Client: My target is a DUF4309 domain-containing protein: MLPKKRANLLMTASLLTGSVLGTGMISFNDTAHAASSTASDQSTAKKDAAEKLNTTYYSAYEGHFPNNAFDFYIGKSTKADVHEKWGPPGTPISGNSDFEIYHAEMGNPGYALSYDKDNVLKEIRNLGTNVEREHSIGGITVKMLGEEIGSADHIRHLPNTGETSYIYETGDFELEFIMGKDGKADHVNLVNHQ

My starting minibinder, of 87 residues, is: GPEVELQVLPDGKIKLVFKFDPTDEQFDRINEALHEFYVEKLDLEDYEISSDHMKVFIDKDDNLNVIVSDDDYEEVEEKVLEILAQN

Backbone model:
Amino acid sequence: MLPKKRANLLMTASLLTGSVLGTGMISFNDTAHAASSTASDQSTAKKDAAEKLNTTYYSAYEGHFPNNAFDFYIGKSTKADVHEKWGPPGTPISGNSDFEIYHAEMGNPGYALSYDKDNVLKEIRNLGTNVEREHSIGGITVKMLGEEIGSADHIRHLPNTGETSYIYETGDFELEFIMGKDGKADHVNLVNHQ
Amino acid sequence: GPEVELQVLPDGKIKLVFKFDPTDEQFDRINEALHEFYVEKLDLEDYEISSDHMKVFIDKDDNLNVIVSDDDYEEVEEKVLEILAQN
Repeated sequence: MLPKKRANLLMTASLLTGSVLGTGMISFNDTAHAASSTASDQSTAKKDAAEKLNTTYYSAYEGHFPNNAFDFYIGKSTKADVHEKWGPPGTPISGNSDFEIYHAEMGNPGYALSYDKDNVLKEIRNLGTNVEREHSIGGITVKMLGEEIGSADHIRHLPNTGETSYIYETGDFELEFIMGKDGKADHVNLVNHQ
Repeated sequence: GPEVELQVLPDGKIKLVFKFDPTDEQFDRINEALHEFYVEKLDLEDYEISSDHMKVFIDKDDNLNVIVSDDDYEEVEEKVLEILAQN
């Protein structure tokens, strides 16, 4: 049984991120050691995920994501702006060319971006990190949404994937949490409210 | 089971306040059950419900809140209590 939650302790926003690609080091085969460390990391991870959720929610009212994507605004930034700052995009994940992909790198989330006919940013998706996902969007649960930012404005079940979309109207924009079958966010979308 | 407070809101909807802090699994199951209830009841083709149908959230006192119409609140309360009674 995992340790009880570390409720109610206001801590500085310290992150245990990226210090080691954890699972490779867990090849020590010390499950009890990893469980103890993992329990402490899970408590910190929940706090970090909640912090990321709140900053993402409030940034969405301004039409952008926080952190790495801070400079890119829906309806204002252009494809050229993104290419200037981030360089050329990576190889598409699937054959569809509607989105340019910037793959996750250690400690940094991946992003998918689409543009309108005038090459103005139309939608951006936070795909999460490759490591320690639970400290960022991968730690966002349905209950955390209900605790931190309240009831969604729309909830849509996606039968083809079994995912559920929790949609928040954030001013002129929409912030969409795509929740996987495990009840955790797979990715987060920001788009013009229409 | 948990204590449930009923409040009638200015727009005539019913706010059910369950004096219970659900687990992540319970909260997820509540959202799924109520989503299914409204999709089926209203025959919603796109499987989309809005905050006009229901609102589900956790308040600052860690209590589960559910807001629904006065026509639905008894059945909704029963569904929620069944889930909260499960581990």

Where do they meet?

Consultant: Binder strand 3 and its flanking loops pair backbone to backbone with the target strand running from D153 to H157. Binder helix 1 and strand 4 cover the neighbouring target residues V142, K143, G146 and E147. Every structure and outcome here is a computational prediction, and none comes from an assay.

Client: What is your verdict on D46A, in a binder loop: a help, a hindrance, or neither?

Consultant: A predicted help. Both side chains only graze target R156 and H157, so the contacts don't explain the gain. This design becomes the reference, the best so far, on which further mutations are made.

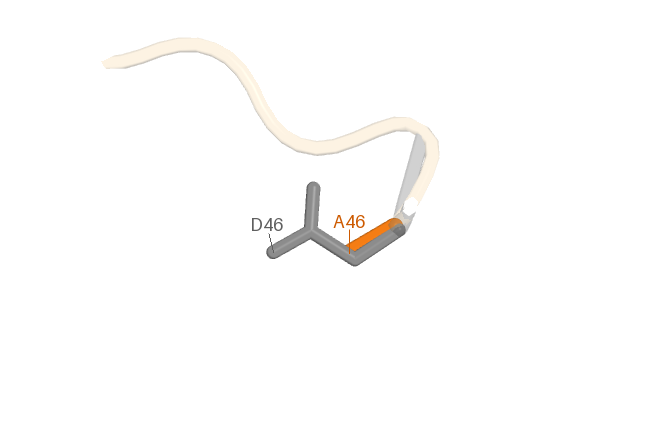
Binder mutation D46A, with the old side chain gray and the new orange; target residues, blue in other close-ups, are too distant to be drawn. These views use one predicted model apiece and draw its polar contacts as dashes; the text follows the consensus of the predictions, so the two can differ.

Client: Were the binder to carry F27Y and Y47Q, how would it fare?

Consultant: Likely better than the reference, and both are kept. In helix 1, Y27 still rests on target V142 and K143 but leaves G146. Loop residue Q47 keeps the backbone hydrogen bond to target H157, without the tyrosine's packing on H157 and P159. Binder N31 also gains contact with target Y166. Neither mutation can be credited alone.

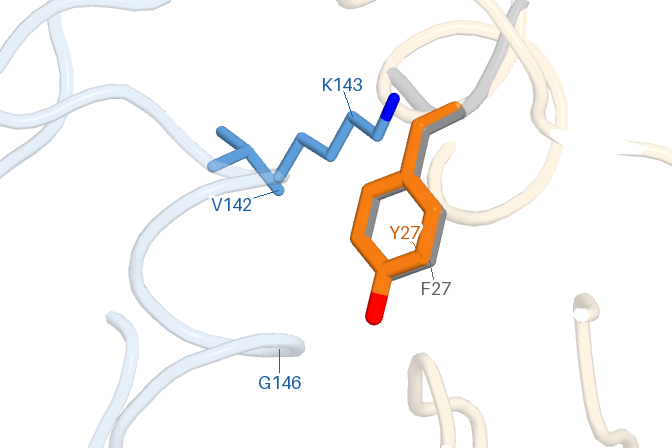
F27Y beside target V142, K143 and G146.

Client: Should I49K be avoided?

Consultant: Yes, predicted binding drops sharply, and the reference stands. In strand 3, I49 pairs with the backbone of target I155 and packs against that residue. The lysine design has no reliable pose, so I can only infer that a charge is poorly tolerated at this hydrophobic contact.

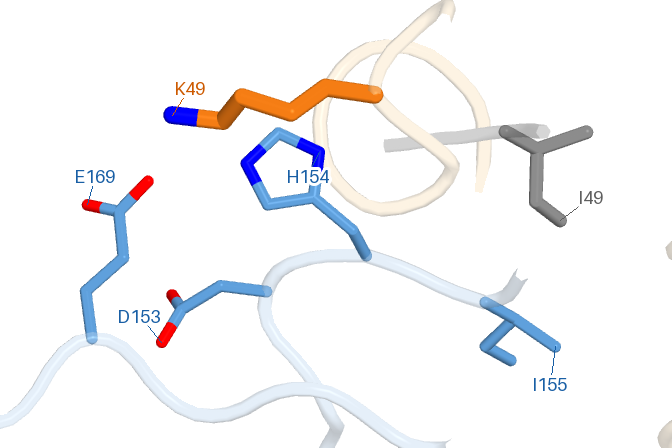
I49K laid onto the earlier design's pose, with target D153, H154, I155 and E169.

Client: Might a design with D28L, A46D and I49V bind more poorly?

Consultant: No, it is expected to bind better, and becomes the reference. In helix 1, D28 only skims the target, whereas L28 packs against V142 and G183, plausibly a better match for a nonpolar patch. V49 keeps the backbone bond to target I155 but loses the packing, and the restored D46 stays peripheral. The pose shifts and binder S51 gains a hydrogen bond to the target D153 backbone, so no single cause is isolated.

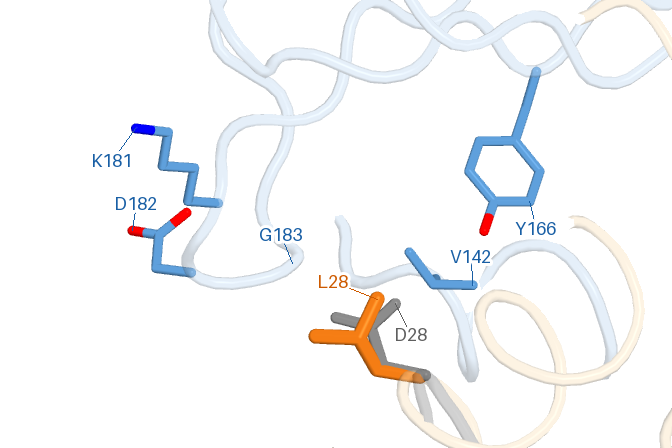
D28L among target V142, Y166, K181, D182 and G183.

Client: Up, down, or flat: how does D46L affect binding?

Consultant: Flat, by prediction, so D46 stays. Leucine, like aspartate, hardly reaches target R156 and H157 from this loop.

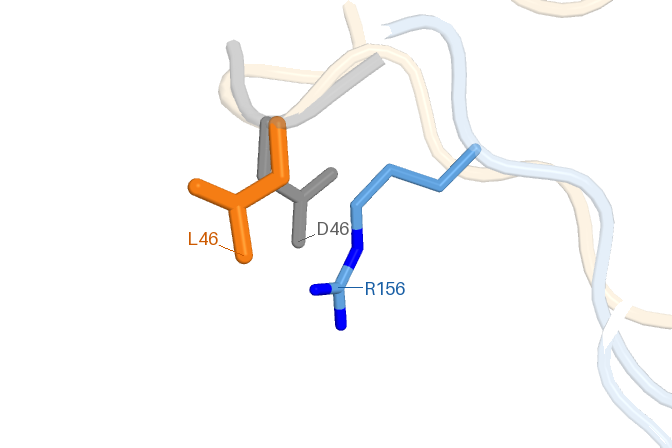
D46L near target R156.

Client: Is the effect of D21A on affinity positive, negative, or null?

Consultant: Null, as computed, and it is not kept. This loop aspartate forms a salt bridge with target K143 but also sits near the negative E147. Alanine removes both attraction and repulsion, which may cancel. Binder I58 also loses its contact with K143.

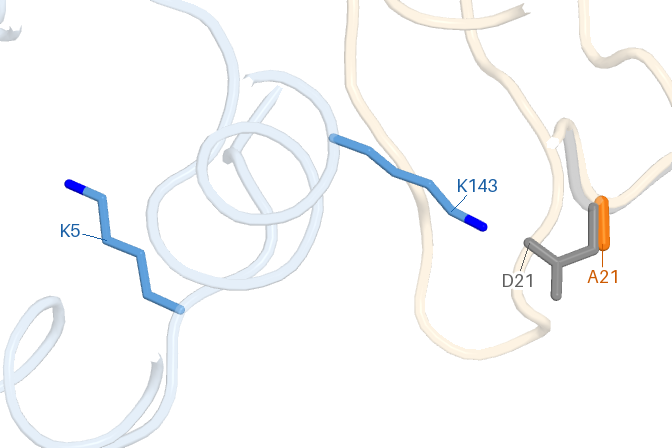
D21A with target K5 and K143.

Client: Is D62S a help, a hindrance, or neither?

Consultant: Neither, in the predictions, so the reference holds. Serine removes a strand 5 negative charge from near target E147 and makes no lasting contact itself. That repulsion seems to cost little.

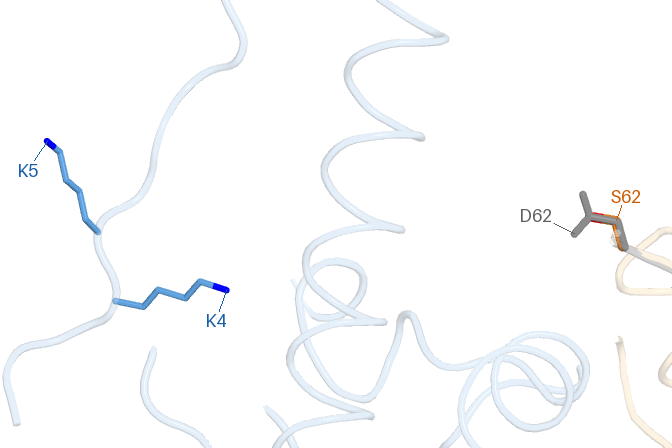
D62S with target K4 and K5.

Client: How would a design carrying H35V, K55R and I58V fare?

Consultant: Likely on par with the reference, which stays. In helix 1, V35 still touches target I155 but loses histidine's hydrogen bond to that backbone and its contact with H157. In strand 4, R55 adds a hydrogen bond to target S151, while V58 stops packing against G146 but keeps their backbone bond. Binder S51 and V56 each lose a hydrogen bond. The gain may offset the losses, or all may be minor.

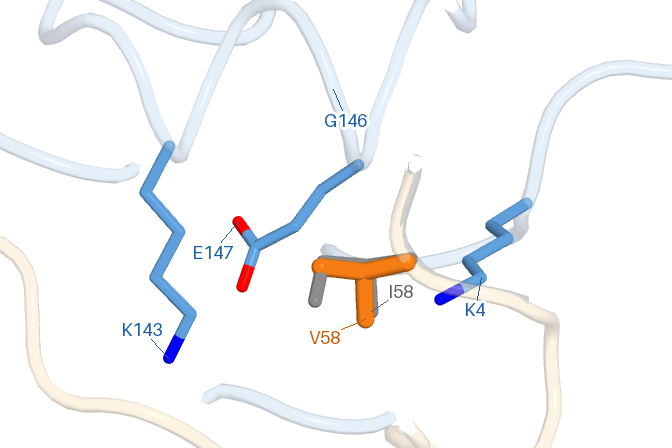
I58V with target K4, K143, G146 and E147.

Client: Should I avoid F57I?

Consultant: Not necessarily; it is predicted to be neutral, though F57 stays. Either side chain lies against target G150 and S151, suggesting that this strand 4 position needs no aromatic ring. Binder I58 loses its packing on target G146 without evident cost.

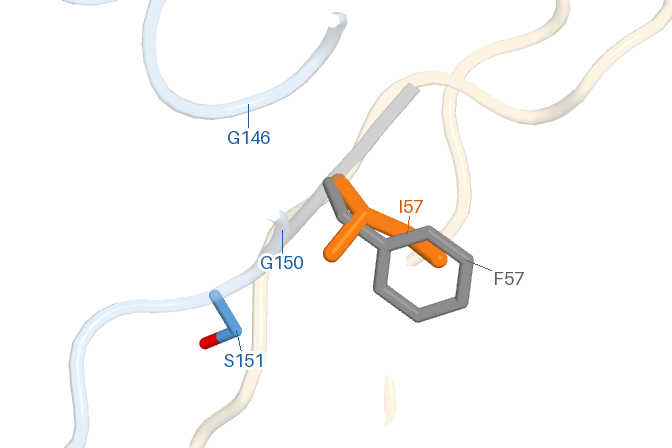
F57I beside target G146, G150 and S151.

Client: Might P22D with D61L be expected to weaken binding?

Consultant: No, modelled binding is similar, and neither loop mutation is kept. D22 retains the backbone hydrogen bond to target K143 and adds a salt bridge to it. Meanwhile binder D21 loses its own bridge to K143 and its proximity to E147, so one bridge appears to replace another. Position 61 has no consistent target contact either way.

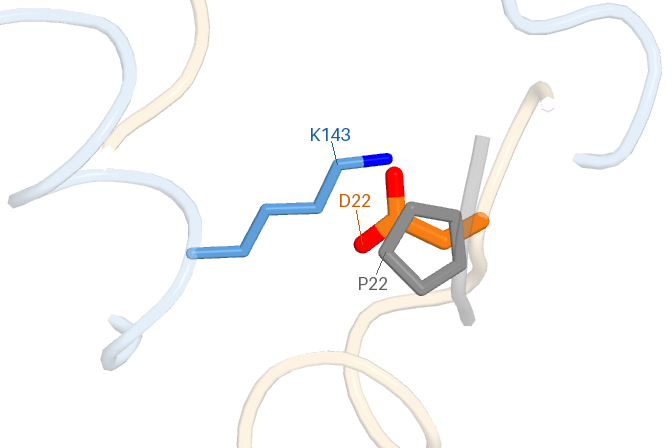
P22D beside target K143.

Client: Up, down, or flat for Q47S, E48R and I58V together?

Consultant: Computed binding is flat, leaving the reference in place. In strand 3, E48 hydrogen-bonds to target H154 and forms a salt bridge with R156. R48 still packs against both, and a new bridge to target E174 may make up for facing the positive R156. S47 hydrogen-bonds to the target H157 backbone, and V58 keeps its backbone bond to G146. The pose shifts, and binder H35 comes off H157.

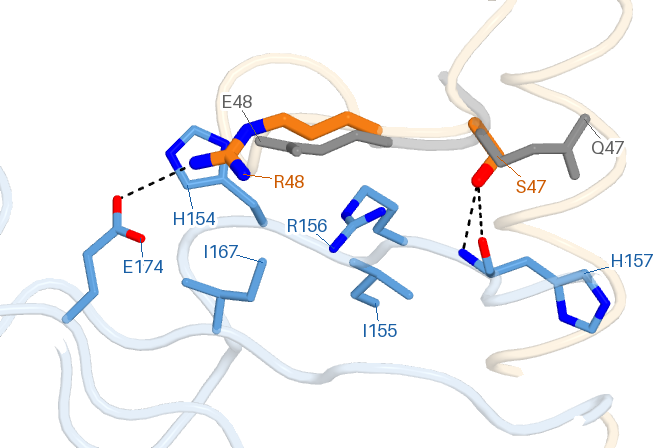
E48R and Q47S, with the old binder laid onto the new pose, near target H154, R156, H157 and E174.

Client: Is the combined effect of D46Y, V49L and I58Y positive, negative, or null?

Consultant: Strongly negative, by prediction, so none is kept. Y46 remains peripheral, and L49 keeps its backbone bond to target I155. Y58 still touches target K143 and E147 but loses both packing and backbone bonding with G146. Binder N31 also moves from target Y166 to V142. The bulky tyrosine may push strand 4 away, though the other mutations could share the blame.

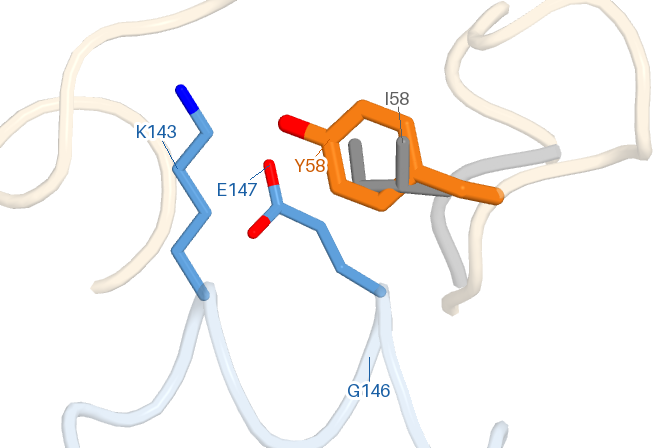
I58Y, with the old binder laid onto the new pose, near target K143, G146 and E147.

Client: What is your verdict on E48A, S51V and K60D?

Consultant: Neither help nor hindrance is predicted, so the reference is unchanged. A48 still touches target R156 but gives up the salt bridge and its contacts with H154. In the loops, V51 keeps the backbone pairing with target D153 without serine's extra hydrogen bond, and D60 reaches target K4, where K60 has no steady partner. Binder F57 loses contact with target S151. The lost polar bonds look dispensable, unless D60 compensates.

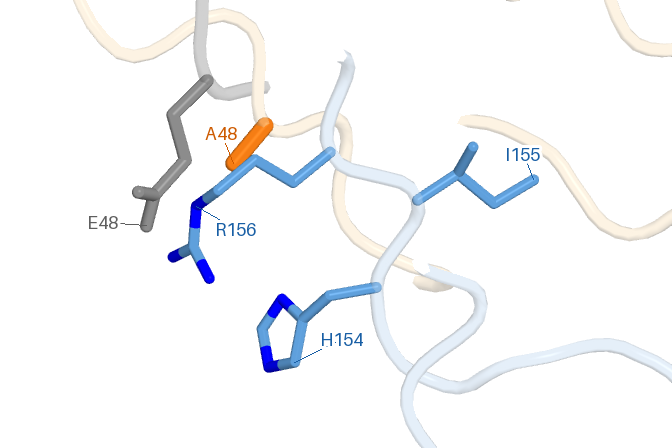
E48A beside target H154, I155 and R156.

Client: Were the binder to carry Q47T, how would it compare?

Consultant: Likely level with the reference, so Q47 stays. In the current pose glutamine packs against target H157 and bonds to its backbone, and threonine also does both. Binder S51 loses its extra hydrogen bond to target D153, apparently at little cost.

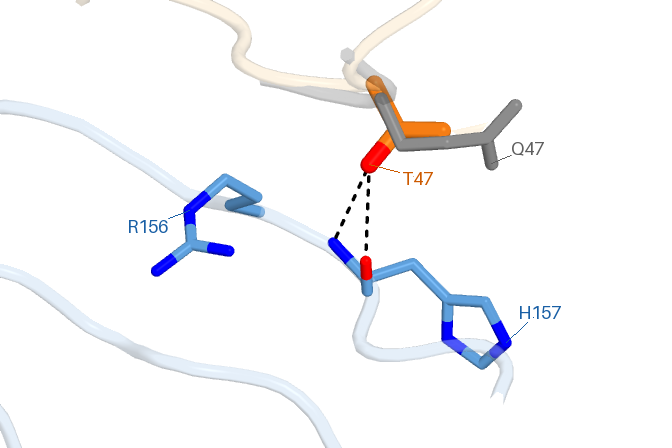
Q47T beside target R156 and H157.

Client: Should L28V with Q47Y be avoided?

Consultant: Not necessarily; the pair is computed to be neutral, and is not adopted. The shorter V28 holds target V142 but loses G183, while Y47 keeps the H157 contacts and adds P159. The pose shifts, and the two effects may offset each other.

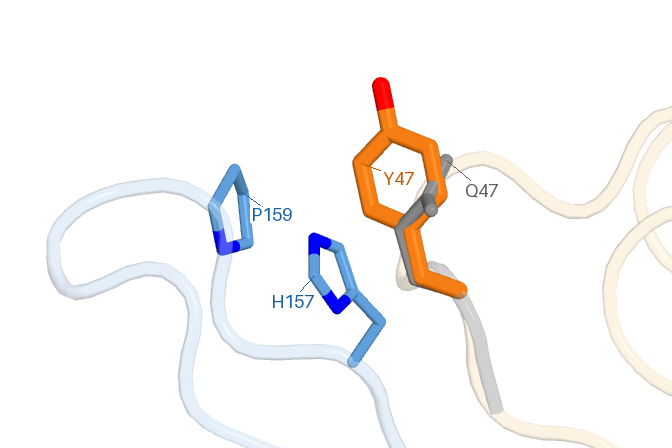
Q47Y beside target H157 and P159.

Client: Which design is best overall?

Consultant: The one carrying F27Y, D28L, Y47Q and I49V, predicted to bind far better than the start, with a confidently modelled interface: GPEVELQVLPDGKIKLVFKFDPTDEQYLRINEALHEFYVEKLDLEDQEVSSDHMKVFIDKDDNLNVIVSDDDYEEVEEKVLEILAQN

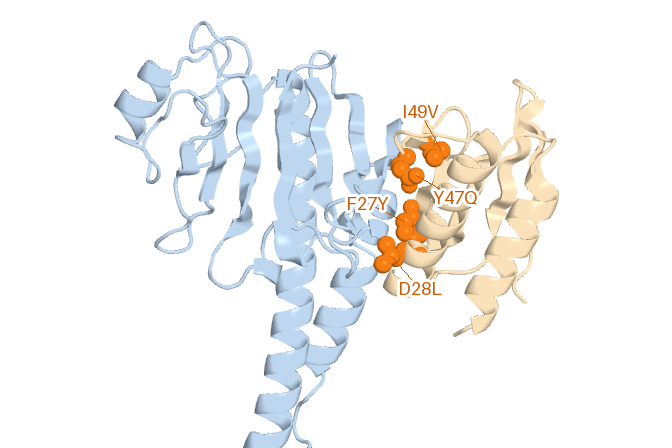
The final complex, with the target pale blue, the binder pale orange and side chains that differ from the start as orange spheres.

Client: What does this target want from a binder?

Consultant: The predictions favor a frame of backbone hydrogen bonds: binder positions 47, 49 and 51 to target H157, I155 and D153, and binder 58 to target G146. They favor compact, branched hydrophobic side chains, valine or isoleucine, at 49 and 58. In helix 1, the best design sets an aromatic residue at 27 and an aliphatic one at 28 against target V142.

Binder 47 accepts varied side chains, 57 takes phenylalanine or isoleucine, and the salt bridges from 21 and 48 appear negotiable. The predictions argue against lysine at 49, and against combining D46Y, V49L and I58Y, where bulk beside target G146 is the suspected but unproven fault.